Side-chain swaps in a minibinder against streptococcal acyl carrier protein

The target is acyl carrier protein from Streptococcus.

Target sequence: MTREQVYQRVVELIQDEKGEDFKVQPESTLADNIAADSVEIMEFVLTLEDEFGVDIPDAAIERFETLSDIVDFIYEELQKRS

Starting binder sequence: SRIATARMRIVAIKNIMPMALEKLRALAKRHSRGAEKKKRKRQRVHAKALRLLREAQASLRRLQ

Modelled complex:
């Protein structure tokens, strides 16, 4: 997958939960825009793990601030498997 | 400080588990396919949070 393909797929997953009209941008924050609380953050993390077949450890979750951060992590993890 | 940040992370992770249980209680009345999928994911949240707690505690021990 290219980084753009990963980005679009993550956006689709967010919209599946929030509604097709939900708008996000690369700078959209996980804590303030995408998830209402820490349980929703963790549910989203599990959704990402299921979709991409990756493990997301605490050190990575701790550093996630924006949608771009999440996409970068997933893209990098997928490259390790290629 | 790095130790104070690590301790705050542990507290934040510990709070996920009772919040996930509260949300499971809120879903207990619902029996749709979507609700059942959500219940299973919230149960997985509790299990993941416990793993993350172990990781964060190990990290704190290395700082001390």
């Amino acid at each position: 997958m290219t980084r753009e393909q990963v980005y679009q797929r993550v956006v689709e997953l967010i919209q599946d939960e929030k509604g097709e009209d939900f708008k996000v941008q690369p700078e959209s924050t996980l804590a303030d825009n995408i998830a209402a609380d820490s349980v929703e953050i963790m549910e989203f993390v599990l959704t990402l793990e299921d979709e991409f077949g990756v493990d997301i450890p605490d050190a990575a979750i701790e550093r996630f601030e924006t949608l771009s951060d999440i996409v970068d992590f997933i893209y990098e993890e997928l490259q390790k498997r290629s | 400080s790095r130790i104070a940040t690590a301790r705050m992370r542990i507290v934040a992770i510990k709070n996920i588990m009772p919040m996930a249980l509260e949300k499971l209680r809120a879903l207990a009345k619902r029996h749709s396919r979507g609700a059942e999928k959500k219940k299973r994911k919230r149960q997985r949240v509790h299990a993941k949070a416990l793993r993350l707690l172990r990781e964060a505690q190990a990290s704190l021990r290395r700082l001390q």

Every structure and binding outcome here comes from prediction rather than measurement.

1. The first mutant, A56->E in the binder's second helix, is predicted to bind far more weakly than the starting binder, which remains the parent sequence. A56 lies just within reach of target D58, and with glutamate there the binder has no reliably modelled placement. A larger, negative side chain beside an aspartate probably brings repulsion, crowding or both.

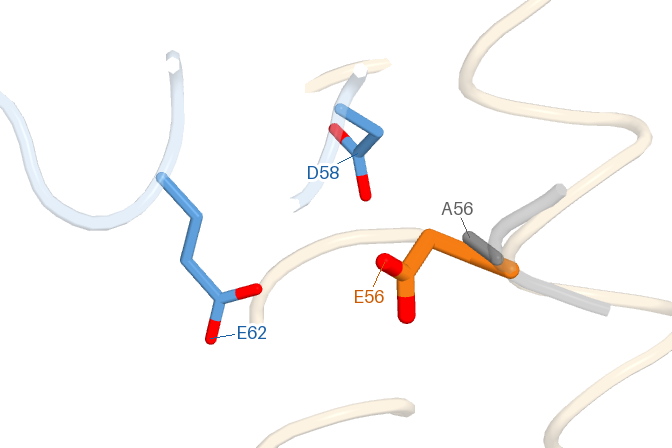
A56->E laid onto the parent's pose, with the old side chain gray, the new one orange, and target D58 and E62 blue. Each close-up shows one of several predicted models, with close polar atoms joined by dashes; the text goes by what most predictions agree on, which may be fewer bonds.

2. Swapping K48->M and E55->H together lowers predicted affinity sharply, and neither is kept. In the parent, K48 lies against target M42 and L46, forms salt bridges with E49 and D55, and hydrogen-bonds to the backbone of I56. Binder E55 hydrogen-bonds to the backbone of target D58. The mutant cannot be placed with confidence, and the effects of its two swaps cannot be separated.

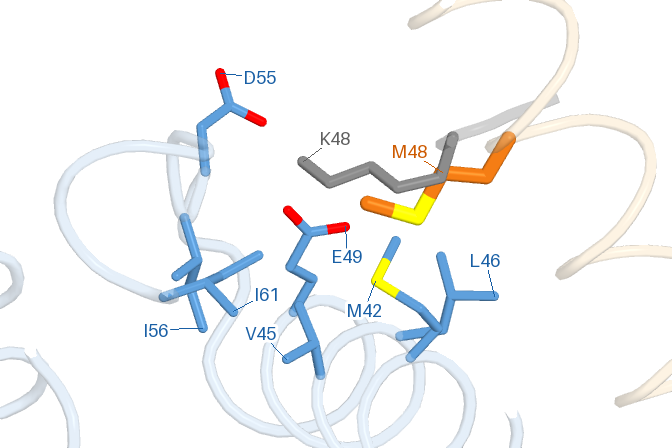
K48->M, with target residues including M42, L46, E49 and D55.

3. With K48->R alone, the binder is again predicted to bind much more weakly, so lysine stays. Arginine preserves the positive charge, yet no dependable complex emerges. Its broad guanidinium group may fit poorly where lysine's compact tip meets two target carboxylates and the backbone.

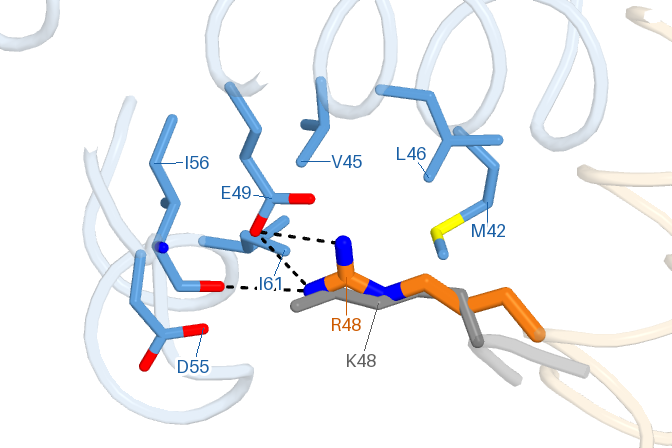
K48->R, with target E49, D55, I56 and their neighbors.

4. The swap R42->L, in helix 2, brings a large increase in predicted affinity, and this mutant becomes the parent sequence. Arginine forms a salt bridge with target E43, whereas leucine only grazes V39 and E43. Binder K48 gains packing against target E49, but binder K38, L52 and E55 lose their respective contacts with target E17, I61 and D58. These changes do not readily explain the gain, though they show that a modelled salt bridge can be dispensable.

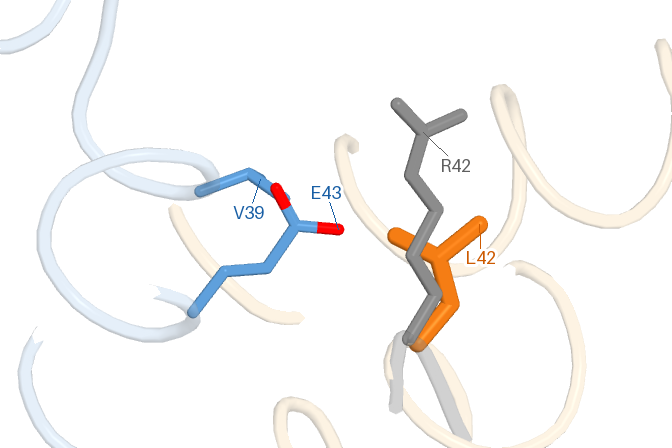
R42->L beside target V39 and E43.

5. Predicted affinity falls steeply when the new parent receives K48->N, and the swap is dropped. No convincing binding arrangement remains. Asparagine is neutral and probably too short to follow lysine across target M42, V45 and L46 to the acidic E49 and D55.

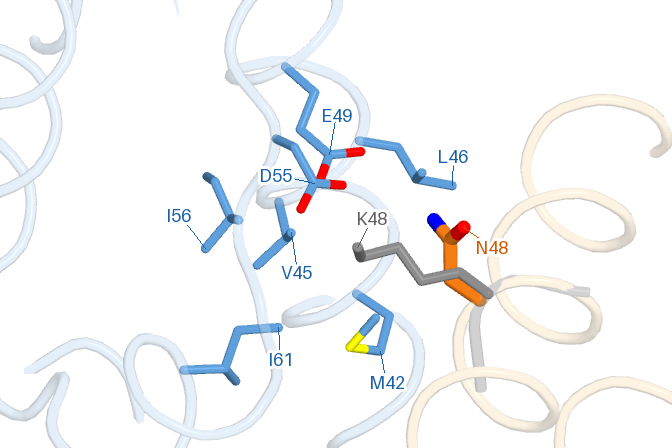
K48->N laid onto the parent's pose, with target residues including M42, V45, L46, E49 and D55.

6. A mutant combining V45->I and K48->W is predicted to bind far more weakly and is set aside. Binder V45 normally nestles against target M42, E43 and L46. Isoleucine adds bulk there, while tryptophan removes the charge behind lysine's salt bridges. The mutant's placement is uncertain, and the pair says little about isoleucine on its own.

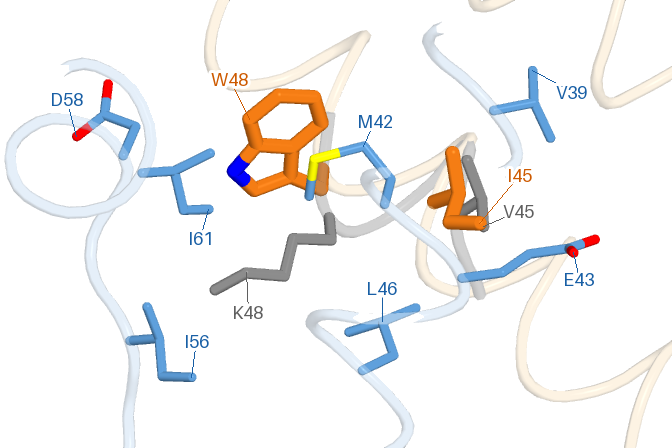
V45->I and K48->W, with target residues including M42, E43, L46 and I56.

7. The single swap V45->Q greatly decreases predicted affinity, so valine is retained. The binder no longer settles into a trustworthy position. Glutamine's longer, polar side chain is plausibly a poor match for the nonpolar surface that target M42 and L46 offer to valine.

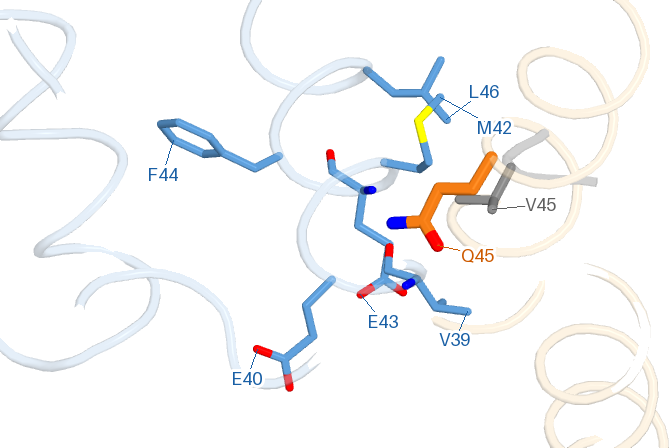
V45->Q laid onto the parent's pose, with target M42, E43, L46 and nearby residues.

8. The K48->Y mutant is predicted to bind much more weakly, leaving the parent unchanged. Tyrosine still rests on target M42 and L46, but the salt bridges to E49 and D55 and the hydrogen bond to I56 disappear. Binder R9 and L52 also lose some packing. Taken with the other swaps here, this suggests that the site needs lysine's particular combination of reach, slenderness and charge.

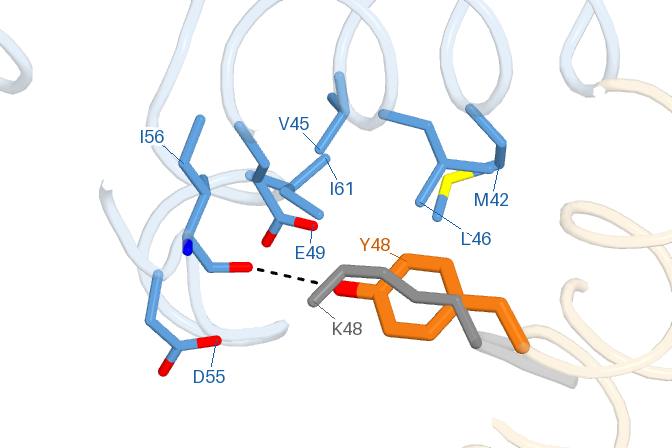
K48->Y, with target residues including M42, L46, E49 and I56.

9. In helix 1, I13->N increases predicted affinity and is carried into the parent sequence. Isoleucine only brushes target D58, while asparagine hydrogen-bonds to it. An amide is a natural partner for a carboxylate, which may account for the gain. Elsewhere, binder K41 gains packing on target L46, while binder R9 loses its salt bridge to target D58, and binder I16 and K48 lose packing on target M42 and E49, respectively.

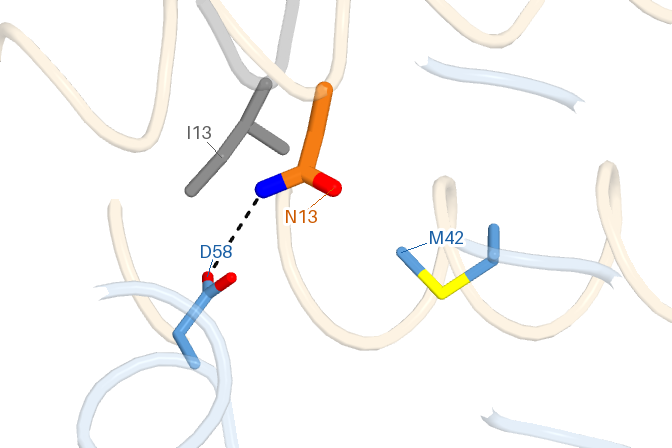
I13->N with target M42 and D58.

10. Predicted affinity is about the same after K41->S, and the parent keeps its lysine. That helix 2 residue lies against target E43 and L46 and hydrogen-bonds to T47. Serine instead makes a hydrogen bond to target E43. Either this bond compensates, or the lysine contacts contribute little.

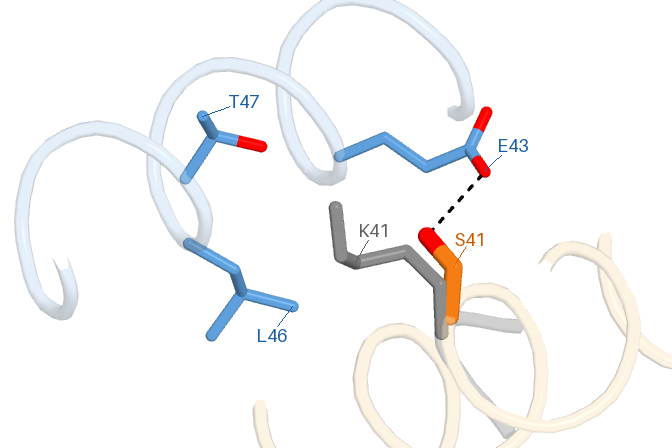
K41->S with target E43, L46 and T47.

11. The helix 2 swap R44->W causes a large drop in predicted affinity and is discarded. Arginine lies along target L46 and pairs with D50. Tryptophan loses the salt bridge and scarcely reaches L46, and binder K41 loses its packing there too. A flexible, positive side chain appears to suit this spot better than a large aromatic ring.

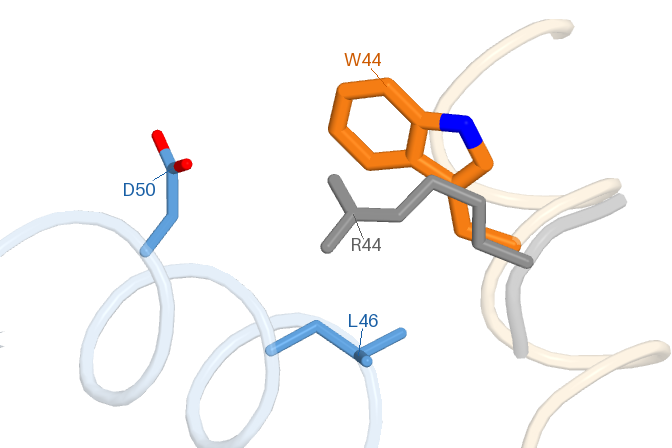
R44->W beside target L46 and D50.

12. Together, I16->S and V45->W give a mutant predicted to bind far more weakly, and neither goes forward. In the parent, I16 in helix 1 rests against target S38, and binder V45 sits against target M42, E43 and L46. No reliable complex is modelled for the mutant. Serine may give up useful packing and tryptophan may be too large, but neither effect is isolated.

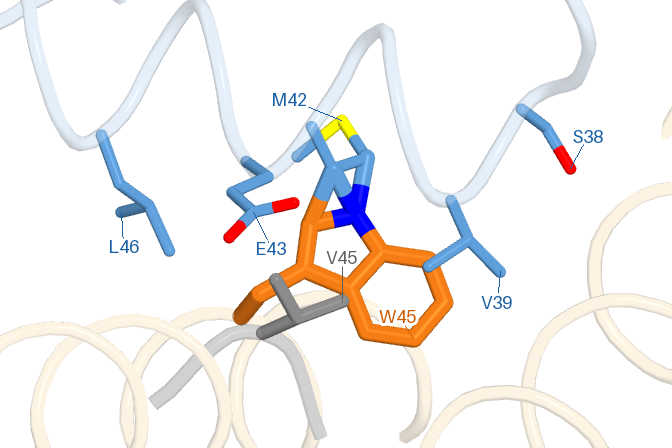
V45->W with target S38, V39, M42, E43 and L46.

13. Reversing a charge in helix 1 with R9->E decreases predicted affinity, so arginine stays. Both side chains lie against target D58 and E62, but arginine forms a salt bridge with E62, whereas glutamate brings negative charge close to both. Since the packing persists, electrostatics is the likely cause.

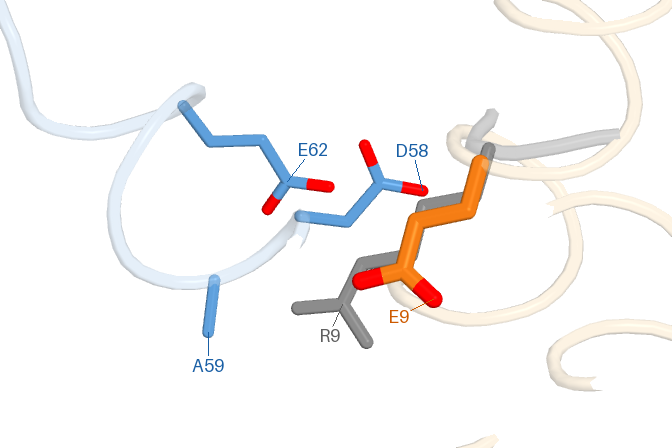
R9->E with target D58, A59 and E62.

14. The mutant carrying P18->R and K41->S is predicted to bind more tightly and becomes the parent sequence. S41 again hydrogen-bonds to target E43, while binder position 18 has no lasting target contact before or after. Because K41->S alone makes little difference, the gain points to P18->R, by itself or in combination. The contacts do not explain it, but replacing proline, which lacks a backbone hydrogen-bond donor, may steady helix 1.

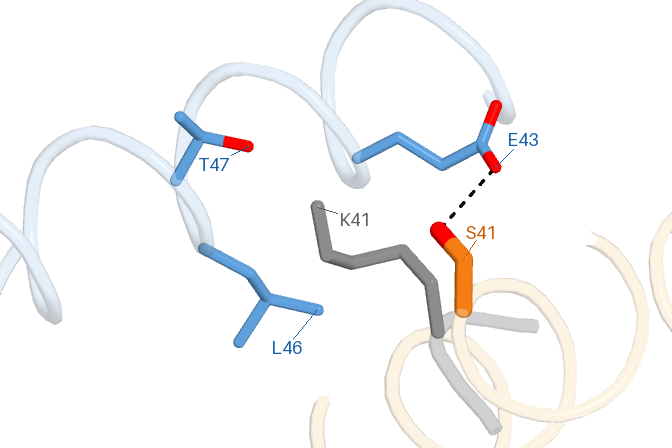
The K41->S swap beside target E43, L46 and T47.

15. With S41->E, predicted affinity decreases greatly, and serine is kept. The hydrogen bond to target E43 gives way to a close approach between two negative groups. Lysine and serine perform similarly here despite their different lengths, so charge repulsion is a likelier cause than size.

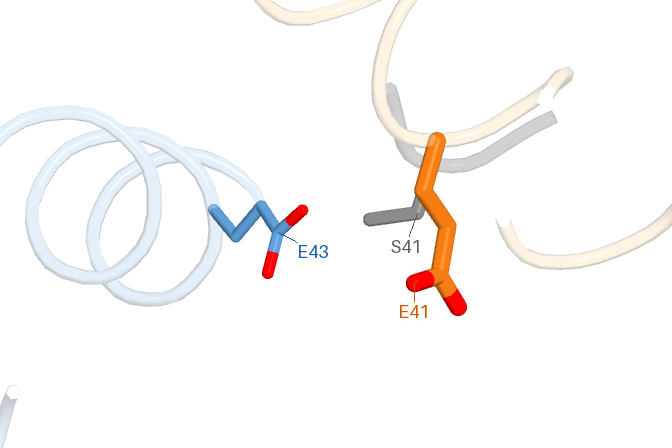
S41->E next to target E43.

16. The swap A20->G leaves predicted affinity essentially unchanged and is not adopted. Alanine and glycine both make only glancing contact with target V39 from helix 1, suggesting that the methyl group adds little to the interface.

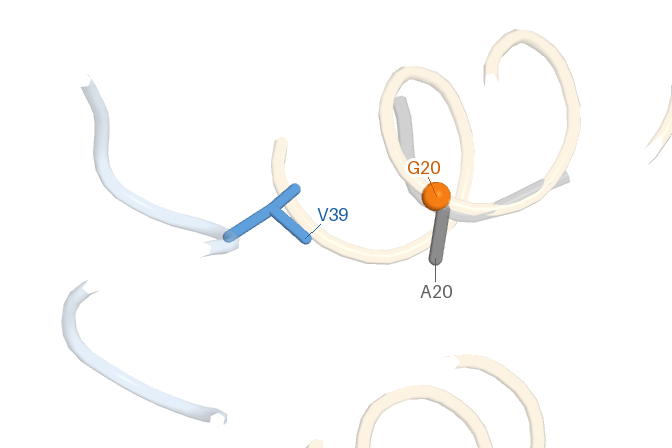
A20->G near target V39.

17. A mutant with R2->E and Q43->R is predicted to bind about as tightly as the parent, which is retained. Neither binder position, in helix 1 and helix 2 respectively, makes a persistent target contact with either side chain. That probably explains why the charge changes are tolerated.

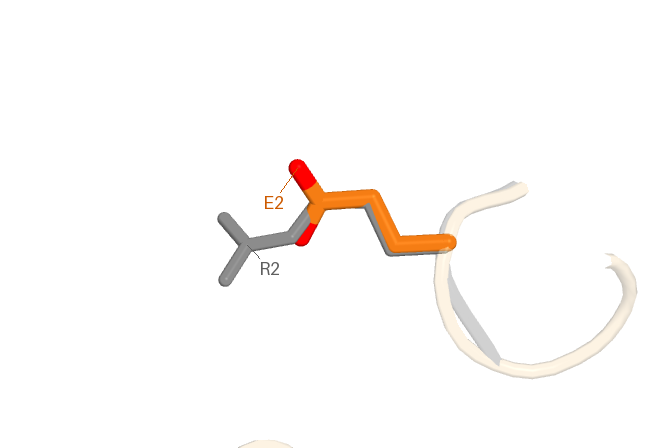
R2->E, with no target residue close enough to be drawn.

The best design is mutant 14, which carries I13->N, P18->R, K41->S and R42->L. It is predicted to bind far more tightly than the starting binder, and its interface is modelled with confidence.

Final binder sequence: SRIATARMRIVANKNIMRMALEKLRALAKRHSRGAEKKKRSLQRVHAKALRLLREAQASLRRLQ

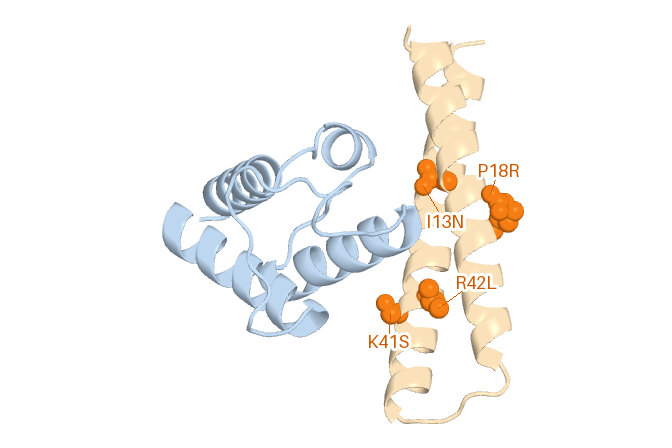
The whole final complex, with the target pale blue, the binder pale orange, and side chains that differ from the start as orange spheres.

Against this target, the predictions favor a binder that covers the nonpolar patch of V39, M42 and L46 and meets the surrounding acids with positive charges or hydrogen-bond donors. On binder helix 2, they favor a compact valine at 45 against target M42 and L46, arginine at 44 for target D50, and specifically lysine at 48 for target E49 and the I56 backbone. Binder position 41 accepts serine or lysine, and 42 does better with leucine than arginine.

On helix 1, the predictions favor arginine at 9 for target E62, asparagine at 13 for target D58, and probably arginine over proline at 18. Binder I16, M19, K23, K38 and L52 also touch the target, though none is tested alone. The swaps to avoid are glutamate at binder positions 9, 41 or 56, all near target acids, along with tryptophan at 44, glutamine at 45, and replacement of K48, even by arginine.